An arginine sits in the middle of this site, on a helix of the Coenzyme Q-binding protein COQ10 START domain-containing protein from Chloroflexota, and the light chain of the antibody under review folds around it. The arginine brings positive charge, and acidic residues lie on either side of it. Everything said here about structure or binding comes from computation; none of it has been measured at the bench.

The target chain reads: MKTVEVTVDIKAPLDVVLREISEYTHPPILHKSVIKSVQVLEDKDNVSIALWRLKVLGFTRTAKQKQTVMPPDKMTNETIGGFARGTLESTFLYETDGGTKIVDRIEIRVPRWGKLLEIPVAWYTKRLTMGILLDHKRDLESRYS
The starting Fv, heavy chain (HC) then light chain (LC), reads: VH: EVQLVESGGGLVQPGGSLRLSCAASGFTFSDAYMHWVRQAPGKGLEWVGLILMSGTLLIYDPKFQDRATISADNSKNTAYLQMNSLRAEDTAVYYCARIDGYDFGYWGQGTLVTVSS VL: DIQMTQSPSSLSASVGDRVTITCRASRDSISGPNWYQQKPGKAPKVLIYYTNQIHEGVPSRFSGSGSGTDYTLTISSLQPEDFATYYCLQIHNSRRTFGQGTKVEIK

Predicted complex (target, then binder):
Amino acid sequence: MKTVEVTVDIKAPLDVVLREISEYTHPPILHKSVIKSVQVLEDKDNVSIALWRLKVLGFTRTAKQKQTVMPPDKMTNETIGGFARGTLESTFLYETDGGTKIVDRIEIRVPRWGKLLEIPVAWYTKRLTMGILLDHKRDLESRYS
Amino acid sequence: EVQLVESGGGLVQPGGSLRLSCAASGFTFSDAYMHWVRQAPGKGLEWVGLILMSGTLLIYDPKFQDRATISADNSKNTAYLQMNSLRAEDTAVYYCARIDGYDFGYWGQGTLVTVSS
Amino acid sequence: DIQMTQSPSSLSASVGDRVTITCRASRDSISGPNWYQQKPGKAPKVLIYYTNQIHEGVPSRFSGSGSGTDYTLTISSLQPEDFATYYCLQIHNSRRTFGQGTKVEIK
């Protein structure tokens, strides 16, 4: 298991940031290079389950994720099936003087046969996550600044 | 200018089906989310679902999921709502609405569906 | 699922009155609601996003506030064009939930 951490500052209120990063309606537009589609299977209370079709290293992969939103300042995404099963993403939001700081921690699981690839996978995951968060930053700051 | 025009409403018998259209203009259709919202006479607004016109995101309110189908035809800049197994309580004005940075920024004029013998 | 309860269901007011409409979520929501105005025979119009963000072109007499489960739309000095029905809307993950509406009538 390998943990990756990404930090981004966004000039928007914390509750707006939490809503936008947990919302399913923006990712296919904001992240076209990575996210091909999303299908929400279940959504009750603050817990949802969705199928994500992702572009990973030029290939399309499917992952089933359980998202739990814990207002006001936290959410998790657990991959419960498909590609990267067992991966846990924990997203923490902190209020700052100019907006919101996001700390995104990803605990990566690889199959036993892929253990030699943990470092390259961790590096790719970090770059991918940063790209996704920067897309949210650009979108939110264009609307809130 | 953004315009949304609903059509396809009218009188339908109970148990019947019908297909509503939402013709869109004045924006890039493939990057748009389109919502369907209804309002029974003298009642409040009720969200039916949404579609991302350029992708495969489809979300329904669970109340409608087994008998409503939302679709899009990007070549015609048009979104559709198909309703099946219609009942008297489905009598409503049906609106389509588009996101304007947030949700429900632009609305069509609505189309009336009446379910009656 | 989140239920949104508006109160009052209707109210009568005079021009110049301060009007307050509340919207209560059945549990803590991710963020605050949007507010819409609808006149008879017309489609709704957006007033406010995210609790208190006034939409462009909306008169400054409209304001929103609240946190947690309780949110308020306030009209500081009611004008003749403000007689309408008002709806809150909560957005949560993949769900959109309208309140049942508050009708503001002339006294």
């Amino acid at each position: 298991m390998k943990t990756v951490e990404v930090t981004v500052d966004i000039k928007a209120p914390l509750d707006v940031v939490l809503r936008e990063i947990s919302e399913y309606t923006h990712p296919p537009i904001l992240h076209k290079s990575v996210i091909k589609s999303v299908q929400v299977l279940e959504d009750k209370d603050n817990v949802s389950i969705a199928l994500w079709r992702l572009k990973v290293l030029g290939f399309t992969r499917t992952a089933k994720q359980k998202q739990t939103v814990m207002p006001p300042d936290k959410m998790t995404n657990e991959t419960i099936g498909g590609f990267a099963r067992g991966t846990l993403e924990s997203t923490f939001l902190y209020e700052t003087d100019g907006g919101t700081k996001i700390v995104d921690r990803i605990e990566i699981r690889v199959p036993r046969w892929g253990k030699l690839l943990e470092i390259p996978v961790a590096w790719y995951t970090k770059r991918l996550t940063m790209g996704i968060l920067l897309d949210h930053k650009r979108d939110l700051e264009s609307r809130y600044s | 200018e953004v315009q949304l025009v609903e059509s396809g409403g009218g009188l339908v018998q109970p148990g019947g089906s019908l297909r509503l259209s939402c013709a869109a203009s004045g924006f890039t259709f493939s990057d748009a989310y389109m919502h369907w919202v209804r309002q029974a006479p003298g009642k409040g607004l009720e969200w039916v679902g949404l579609i991302l016109m350029s992708g495969t995101l489809l979300i329904y309110d669970p109340k409608f999921q087994d008998r409503a189908t939302i679709s899009a035809d990007n070549s015609k800049n048009t979104a559709y709502l198909q309703m099946n197994s219609l009942r008297a309580e489905d009598t409503a004005v049906y609106y389509c609405a588009r996101i304007d940075g947030y949700d429900f920024g632009y609305w069509g004029q609505g189309t009336l569906v009446t379910v009656s013998s | 699922d989140i239920q949104m309860t508006q109160s009052p269901s209707s109210l009568s007011a005079s021009v110049g009155d301060r009007v307050t409409i509340t919207c209560r979520a059945s549990r803590d929501s991710i963020s605050g609601p949007n507010w819409y105005q609808q006149k008879p025979g017309k489609a709704p119009k957006v007033l406010i996003y995210y609790t208190n963000q006034i939409h462009e072109g909306v008169p400054s007499r409209f304001s929103g506030s609240g946190s947690g489960t309780d949110y308020t739309l306030t009209i500081s000095s009611l004008q003749p064009e403000d007689f309408a029905t008002y709806y809150c809307l909560q957005i949560h993950n993949s769900r959109r939930t309208f309140g049942q509406g508050t009708k503001v009538e002339i006294k």

Numbering runs sequentially along each chain as shown, not by an antibody scheme. The arginine is target Arg19. In the starting model, LC Ile30, Ser31, Tyr50 and Ile91 all pack against it, and Tyr50 also hydrogen-bonds target Glu20. Further along the light chain, Arg27, His92 and Ser94 face a polar loop at target Asp43, Asp45 and Asn46. The heavy chain covers target Thr25, Ile29 and the strand from Ser37 to Val40 with mostly greasy side chains, while HC Asp31 forms a salt bridge with target Lys32.

The first mutant carries three replacements: leucine in place of HC Phe104, aspartate in place of HC Gly105, and arginine in place of LC Asn93. Neither heavy-chain residue has a steady contact with the target; Asn93 packs against target Tyr24. The three together: a better binder, by prediction, and the new parent. The new heavy-chain residues still touch nothing steadily. Arg93 reaches Ser22, Tyr24, Asp43 and Asn46, with a salt bridge to Asp43. Opposite charges probably help here, but the heavy-chain replacements arrive at the same time, so the credit stays shared.

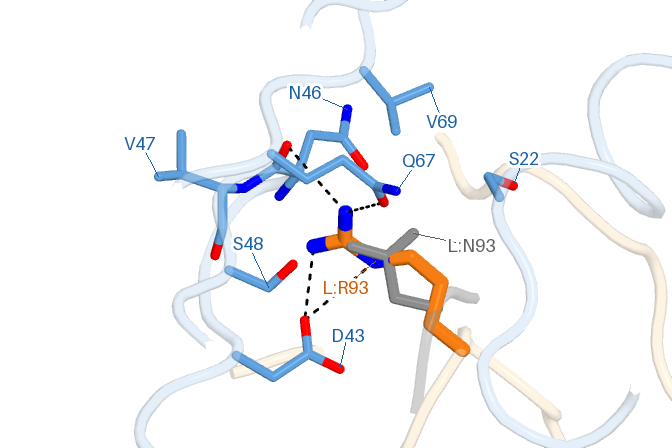
LC arginine in place of Asn93 near target Ser22, Asp43, Asn46, Val47, Ser48, Gln67 and Val69, with the old side chain gray, the new one orange and the target blue. Dashes in these pictures mark polar contacts in a single prediction; a bond that most other predictions lack is treated as absent in the text.

Next comes phenylalanine in place of LC Tyr50, which packs against target Arg19. The exchange removes one hydroxyl and keeps the ring. Our model estimates that this replacement diminishes binding, so the parent stays. The predicted pose of Phe50 is too uncertain to read contacts from. The likeliest reason is the missing hydroxyl, since it is the only thing the residue loses.

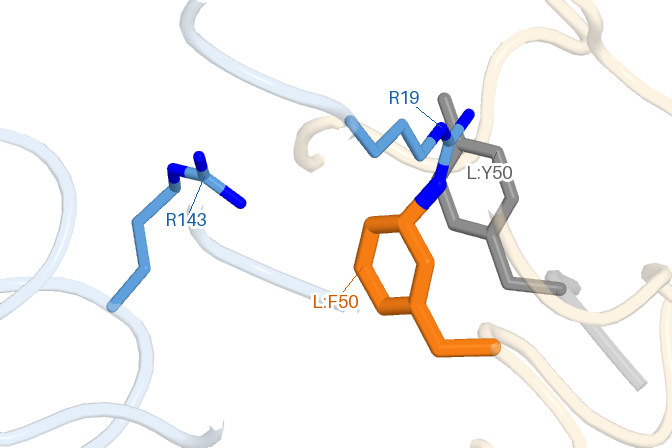
LC phenylalanine in place of Tyr50, with target Arg19 and Arg143.

The same tyrosine changes again, now to asparagine, together with lysine in place of LC Arg96. Tyr50 packs against target Arg19, and Arg96 makes only light contact with Glu23 and Thr25. Basically, the pair pushes predicted binding downward, and by a large margin; the parent is unchanged. Neither new side chain is placed reliably. Asparagine is polar but has no aromatic ring to lay against Arg19, which may be part of the loss. The lysine keeps its positive charge, yet its share cannot be separated.

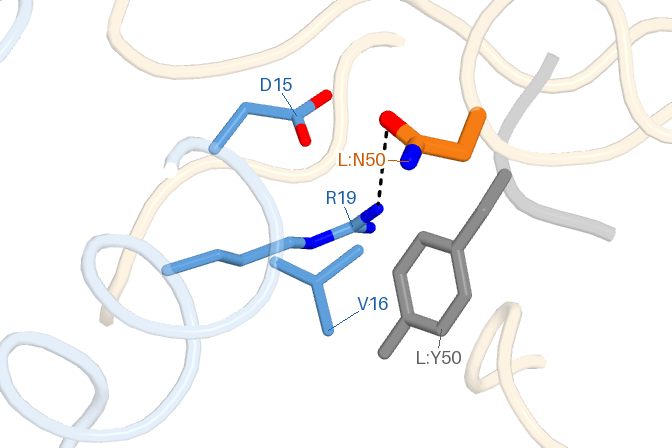
LC asparagine in place of Tyr50, with target Asp15, Val16 and Arg19.

Leucine in place of LC His92 trades a polar ring for a greasy chain. In the parent, His92 only grazes target Asp43 and Asn46. The verdict: a better binder, as predicted, and this mutant becomes the parent. Leu92 itself does little, just brushing Asp43. The gains appear beside it, where LC Ser31 packs against Asp15 and hydrogen-bonds Arg19, and LC Arg93 adds a hydrogen bond to Asn46. How leucine would bring these about is not visible in the contacts.

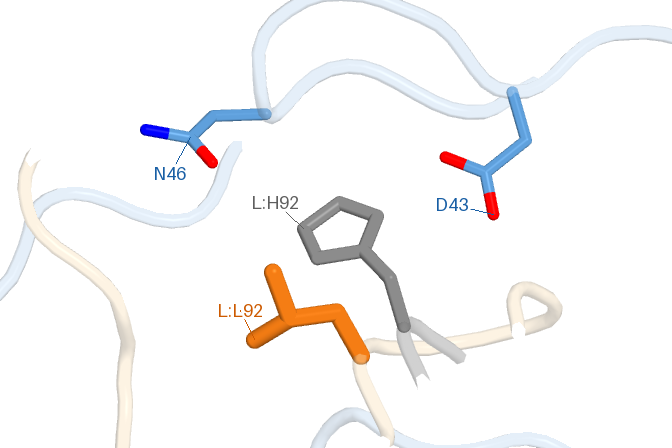
LC leucine in place of His92, with target Asp43 and Asn46.

Three replacements follow together: leucine in place of HC Ile59, phenylalanine in place of LC Tyr50, and asparagine in place of LC Ser94. Ile59 packs against target Val40. Tyr50 packs against Val16, Arg19 and Tyr144 and hydrogen-bonds Arg143. Ser94 packs against Val40 and hydrogen-bonds Asp43 through both its backbone and its side chain. Our model estimates that the trio greatly diminishes binding, and the parent holds. None of the three new residues has a dependable pose. Losing the Tyr50 hydroxyl is a plausible contributor, as phenylalanine is also predicted to be worse there on its own, but the other two changes remain unjudged.

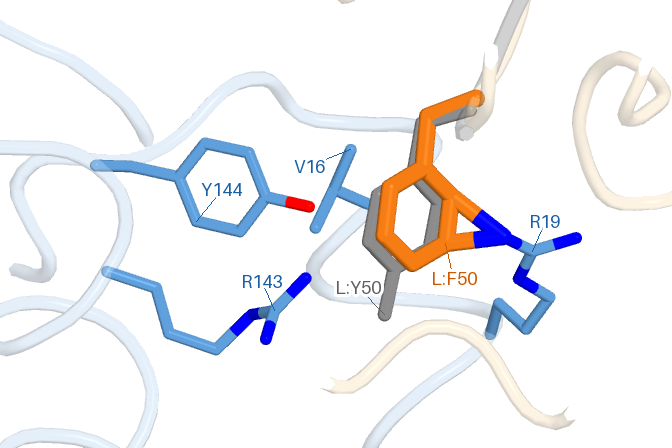
LC phenylalanine in place of Tyr50, with target Val16, Arg19, Arg143 and Tyr144.

Lysine in place of LC Gln53 swaps a neutral polar side chain for a longer, charged one. Gln53 packs against target Tyr144, near the end of the last helix. Basically, this replacement pushes predicted binding upward, and the mutant is the new parent. Lys53 keeps the packing on Tyr144 and adds a hydrogen bond to the backbone of Ser145; its extra length is a reasonable explanation. HC Tyr102 also gains a hydrogen bond to the backbone of Arg143, while HC Thr56 loses its packing on Lys36.

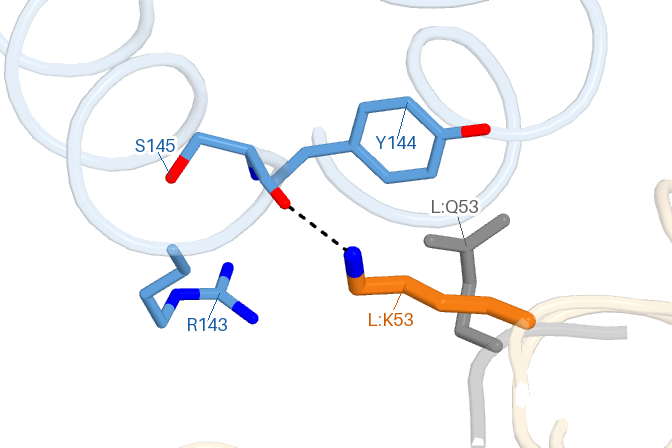
LC lysine in place of Gln53, with target Arg143, Tyr144 and Ser145.

Arginine in place of LC Ile91 puts a charge where a greasy side chain packs against target Arg19. The prediction: no change in binding, so the parent remains. Arg91 forms a salt bridge with Glu20 but also sits close to Arg19, which carries the same charge. Attraction and repulsion may roughly cancel. HC Tyr102 shifts as well, swapping its bond to the Arg143 backbone for contacts with His26.

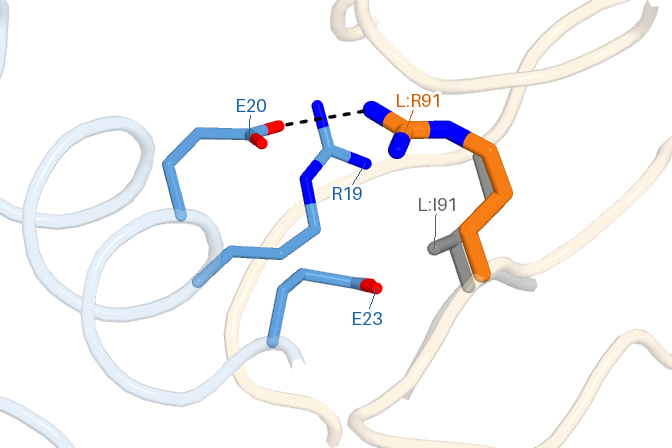
LC arginine in place of Ile91, with target Arg19, Glu20 and Glu23.

At LC Gly32, which has no side chain and hydrogen-bonds target Arg19 through its backbone, the next mutant places arginine. Our model estimates that this replacement does not change binding; the parent is kept. Arg32 forms a salt bridge with Asp15 and packs against Arg19, but the glycine's backbone bond is gone, and so is one from HC Gly101 to Arg143. The new salt bridge perhaps only pays for what is lost.

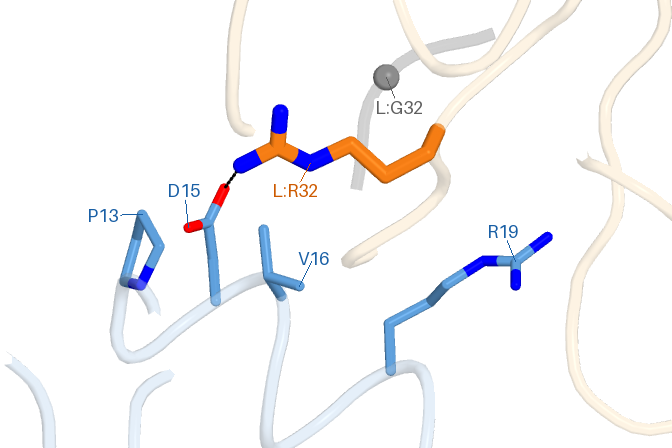
LC arginine in place of Gly32, with target Pro13, Asp15, Val16 and Arg19 and the old binder laid onto the new pose.

Two neighbors change at once: asparagine in place of LC Arg93 and methionine in place of LC Ser94. Arg93 holds a salt bridge with target Asp43, a hydrogen bond to Asn46, a backbone-to-backbone bond with Tyr24, and packing across Ser22, Tyr24, Asp43 and Asn46. Ser94 packs against Val40 and hydrogen-bonds Asp43. Basically, the pair pushes predicted binding downward, far below the parent, which stays. Asn93 keeps only Asn46 and the backbone of Asp45. Met94 packs widely, over Glu23, Tyr24, Val40 and Asp43, but makes no hydrogen bond. Giving up charge and polarity beside Asp43 probably costs more than the added packing returns, though the two changes cannot be told apart.

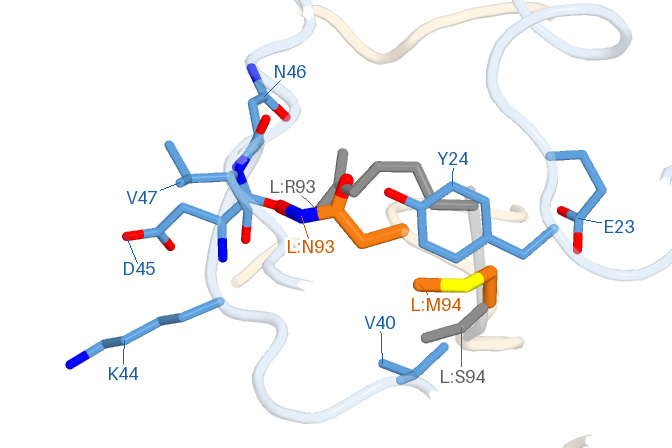
LC asparagine in place of Arg93 and methionine in place of Ser94, with target Glu23, Tyr24, Val40, Lys44, Asp45, Asn46 and Val47.

Aspartate in place of LC Gly32 sets the opposite charge at a position already tried with arginine. The parent glycine offers its backbone hydrogen bond to target Arg19. The outcome: a far worse binder, by prediction, and the parent stands. Asp32 does form a salt bridge with Arg19, but it also lies close to Asp15, another negative charge. That repulsion is the likely fault, and it fits with arginine being tolerated here. HC Tyr102 and Gly101 also lose their hydrogen bonds to Arg143.

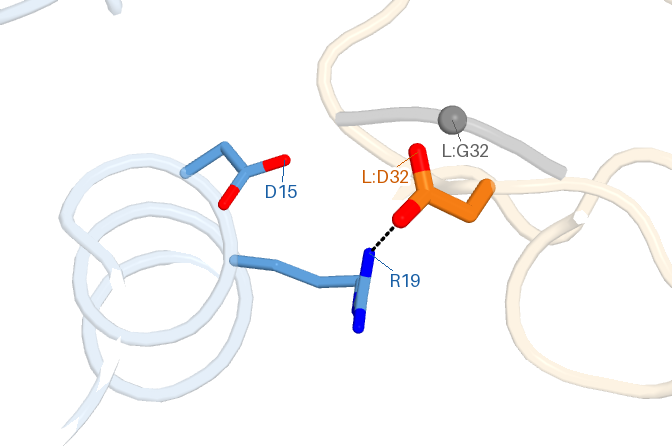
LC aspartate in place of Gly32, with target Asp15 and Arg19.

Tyrosine in place of HC Leu50 exchanges a compact greasy side chain for a large aromatic one. Leu50 packs against target Thr25. Our model estimates that the replacement diminishes binding, and the parent is retained. Tyr50 still packs against Thr25, while nearby HC Thr56 loses its contact with Ser37. The bulkier ring may crowd its neighbors, but the contacts give only thin support for that.

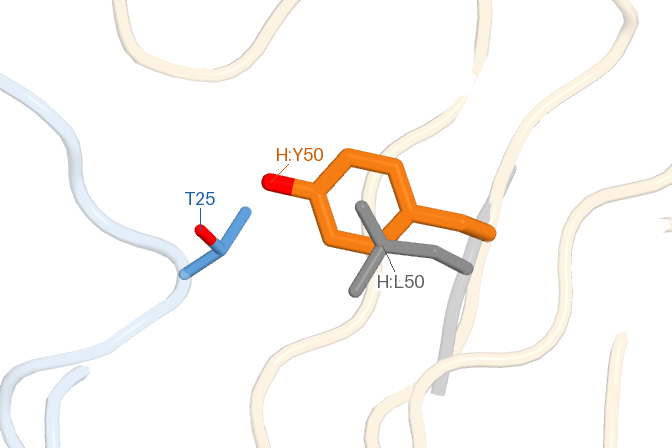
HC tyrosine in place of Leu50, with target Thr25.

Two heavy-chain replacements come together: alanine in place of Thr56, which packs against target Ser37, and arginine in place of Gly101, whose backbone hydrogen-bonds Arg143. Basically, the pair pushes predicted binding upward, and this mutant becomes the parent. Ala56 keeps Ser37 and gains a backbone-to-backbone bond with Val38. Arg101 packs against Arg143, and its side chain hydrogen-bonds the backbone of Ser142. LC Arg96 picks up a hydrogen bond to Thr25. A long polar side chain in place of none plausibly helps, but which replacement matters more is open.

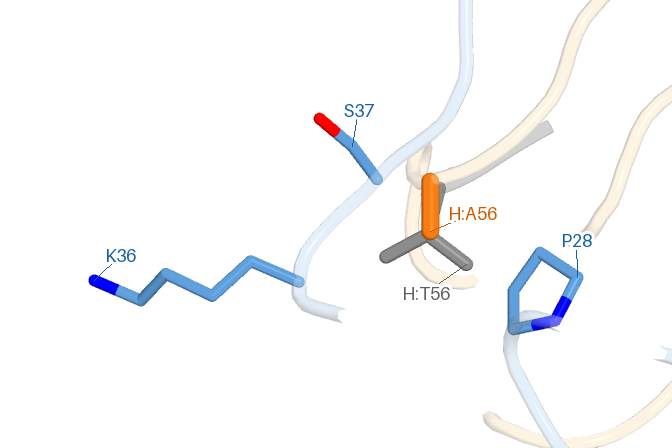
HC alanine in place of Thr56, with target Pro28, Lys36 and Ser37.

The next mutant has phenylalanine in place of LC Ser31 and alanine in place of LC Tyr50. Ser31 packs against target Asp15 and Arg19. Tyr50 packs against Val16, Arg19, Glu20 and Tyr144 and hydrogen-bonds Glu20 and Arg143. The two together: a far worse binder, as predicted, with the parent unchanged. Phe31 packs against Arg19 and Glu23, but Ala50 has no steady contact at all. HC Arg101 gains salt bridges with Glu20 and Asp139, which evidently do not make up the difference. The loss of the tyrosine's ring and hydroxyl is a likely cause, with the share of Phe31 unknown.

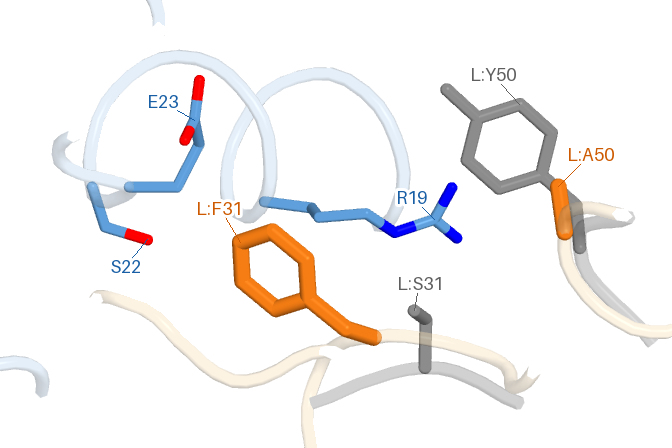
LC alanine in place of Tyr50 and phenylalanine in place of Ser31, with target Arg19, Ser22 and Glu23 and the old binder laid onto the new pose.

Glycine in place of LC Arg93 strips that position of its side chain. Arg93 holds the salt bridge with target Asp43, bonds to Asn46 and the Tyr24 backbone, and packing on Tyr24, Asp43, Asn46 and Val69. Our model estimates that this replacement diminishes binding, so the parent stays. Gly93 merely skims Ser22, Glu23, Tyr24 and Asp43. With nothing else altered, the lost charge and reach of arginine are the natural explanation.

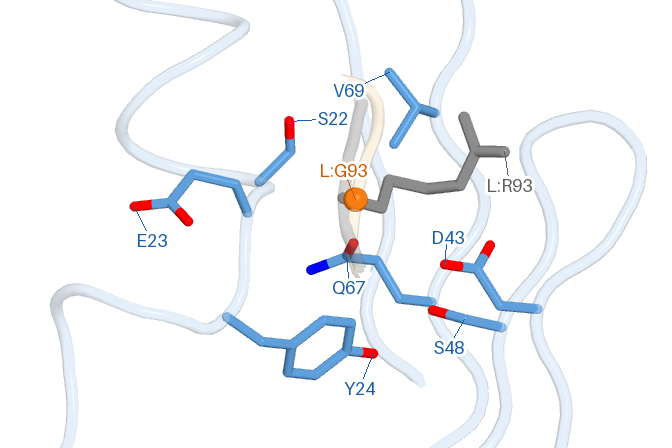
LC glycine in place of Arg93, with target Ser22, Glu23, Tyr24, Asp43, Ser48, Gln67 and Val69.

Arginine in place of LC Ile91 is tried again, now on the newer parent, where Ile91 still packs against target Arg19. Basically, the replacement pushes predicted binding nowhere, and the parent is kept. Arg91 forms salt bridges with both Glu20 and Glu23, yet it stays near the like charge of Arg19, and LC Tyr50 loses its packing there. As before, gain and cost may offset each other.

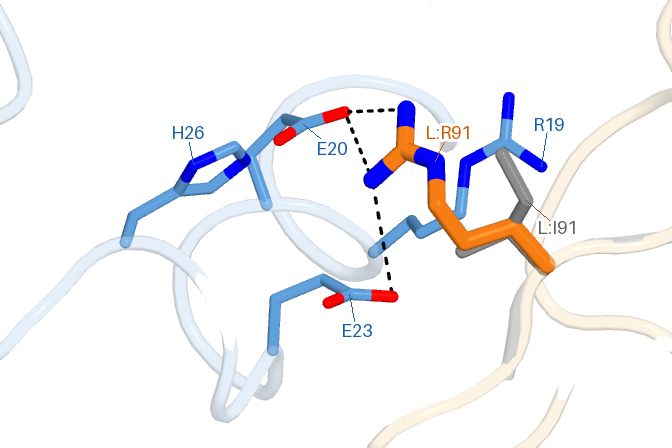
LC arginine in place of Ile91, with target Arg19, Glu20, Glu23 and His26.

Glycine in place of HC Ser30 alters a residue with no steady target contact. The prediction: no change in binding, and the parent remains. Gly30 touches nothing steadily either. HC Leu50 regains its packing on Thr25, with no visible benefit. A residue this far from the target has little to give up.

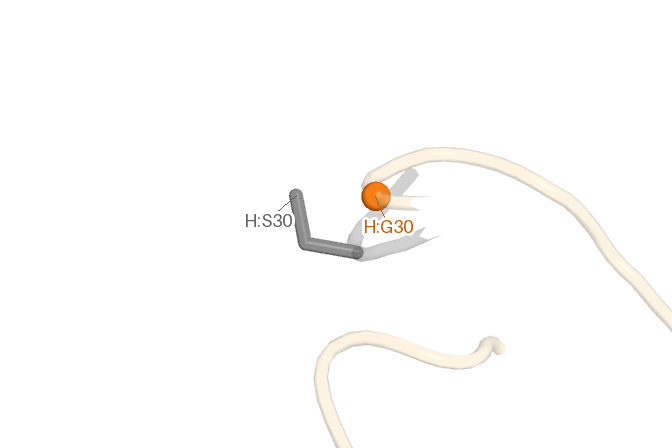
HC glycine in place of Ser30, with no target residue close enough to be drawn.

Three light-chain replacements are combined: leucine in place of Ile30, tyrosine in place of His55, and arginine in place of Ile91. Ile30 packs against target Leu18, Arg19 and Val69, His55 touches nothing steadily, and Ile91 packs against Arg19. Our model estimates that the trio greatly diminishes binding, and the parent stands. Leu30 keeps every old contact and adds Pro71; Tyr55 touches nothing; Arg91 again pairs with Glu20 and Glu23. HC Arg101 and Tyr102 lose their hydrogen bonds to Ser142 and Arg143. Arg91 alone is predicted to be neutral, so the trouble probably lies with the other two or the combination, and the contacts do not say which.

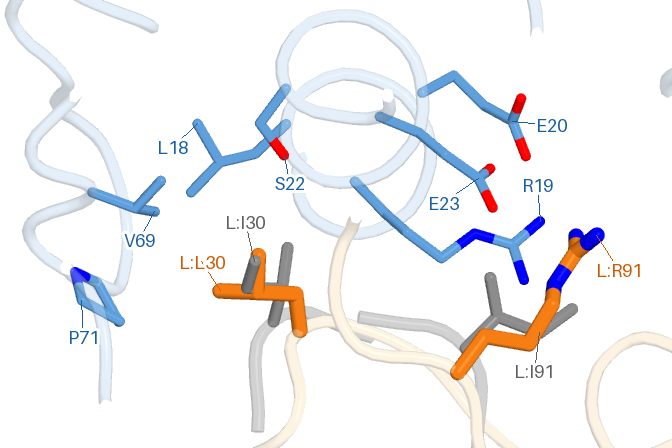
LC leucine in place of Ile30 and arginine in place of Ile91, with target Leu18, Arg19, Glu20, Ser22, Glu23, Val69 and Pro71.

The best design is therefore the parent set by the Ala56 and Arg101 pair. It also carries HC Leu104 and Asp105 and LC Arg93, Leu92 and Lys53, and is predicted to bind far better than the start.

The final Fv, HC then LC, reads: VH: EVQLVESGGGLVQPGGSLRLSCAASGFTFSDAYMHWVRQAPGKGLEWVGLILMSGALLIYDPKFQDRATISADNSKNTAYLQMNSLRAEDTAVYYCARIDRYDLDYWGQGTLVTVSS VL: DIQMTQSPSSLSASVGDRVTITCRASRDSISGPNWYQQKPGKAPKVLIYYTNKIHEGVPSRFSGSGSGTDYTLTISSLQPEDFATYYCLQILRSRRTFGQGTKVEIK

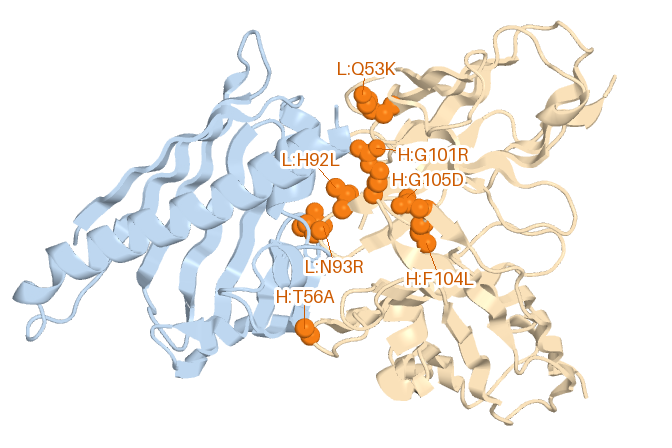
The whole final complex, target pale blue and binder pale orange, with side chains that differ from the start shown as orange spheres.

What this target wants, as far as the predictions go, is a light chain that respects the charges around Arg19. They favor tyrosine at LC 50, with both ring and hydroxyl: phenylalanine alone is worse, and asparagine and alanine fare badly in company. At LC 93 they favor a long positive side chain facing Asp43, since glycine alone loses ground. Serine at LC 94 looks worth keeping beside Asp43 and Val40, although its replacements were only tested alongside others. LC 53 suits lysine, which reaches the end of the last helix. LC 32 tolerates glycine or arginine, but aspartate near Asp15 is to be avoided. Arginine at LC 91 buys nothing over isoleucine.

On the heavy chain, the predictions favor leucine over tyrosine at position 50 against Thr25, and alanine at 56 with arginine at 101 as a pair. Ile59, against Val40, is best left alone until leucine is tested there by itself. HC Asp31, paired with Lys32, is untested and seems sensible to keep. Above all, a new salt bridge is no guarantee of a gain here: its value depends on which like charges sit next to it and on what the old residue was already doing.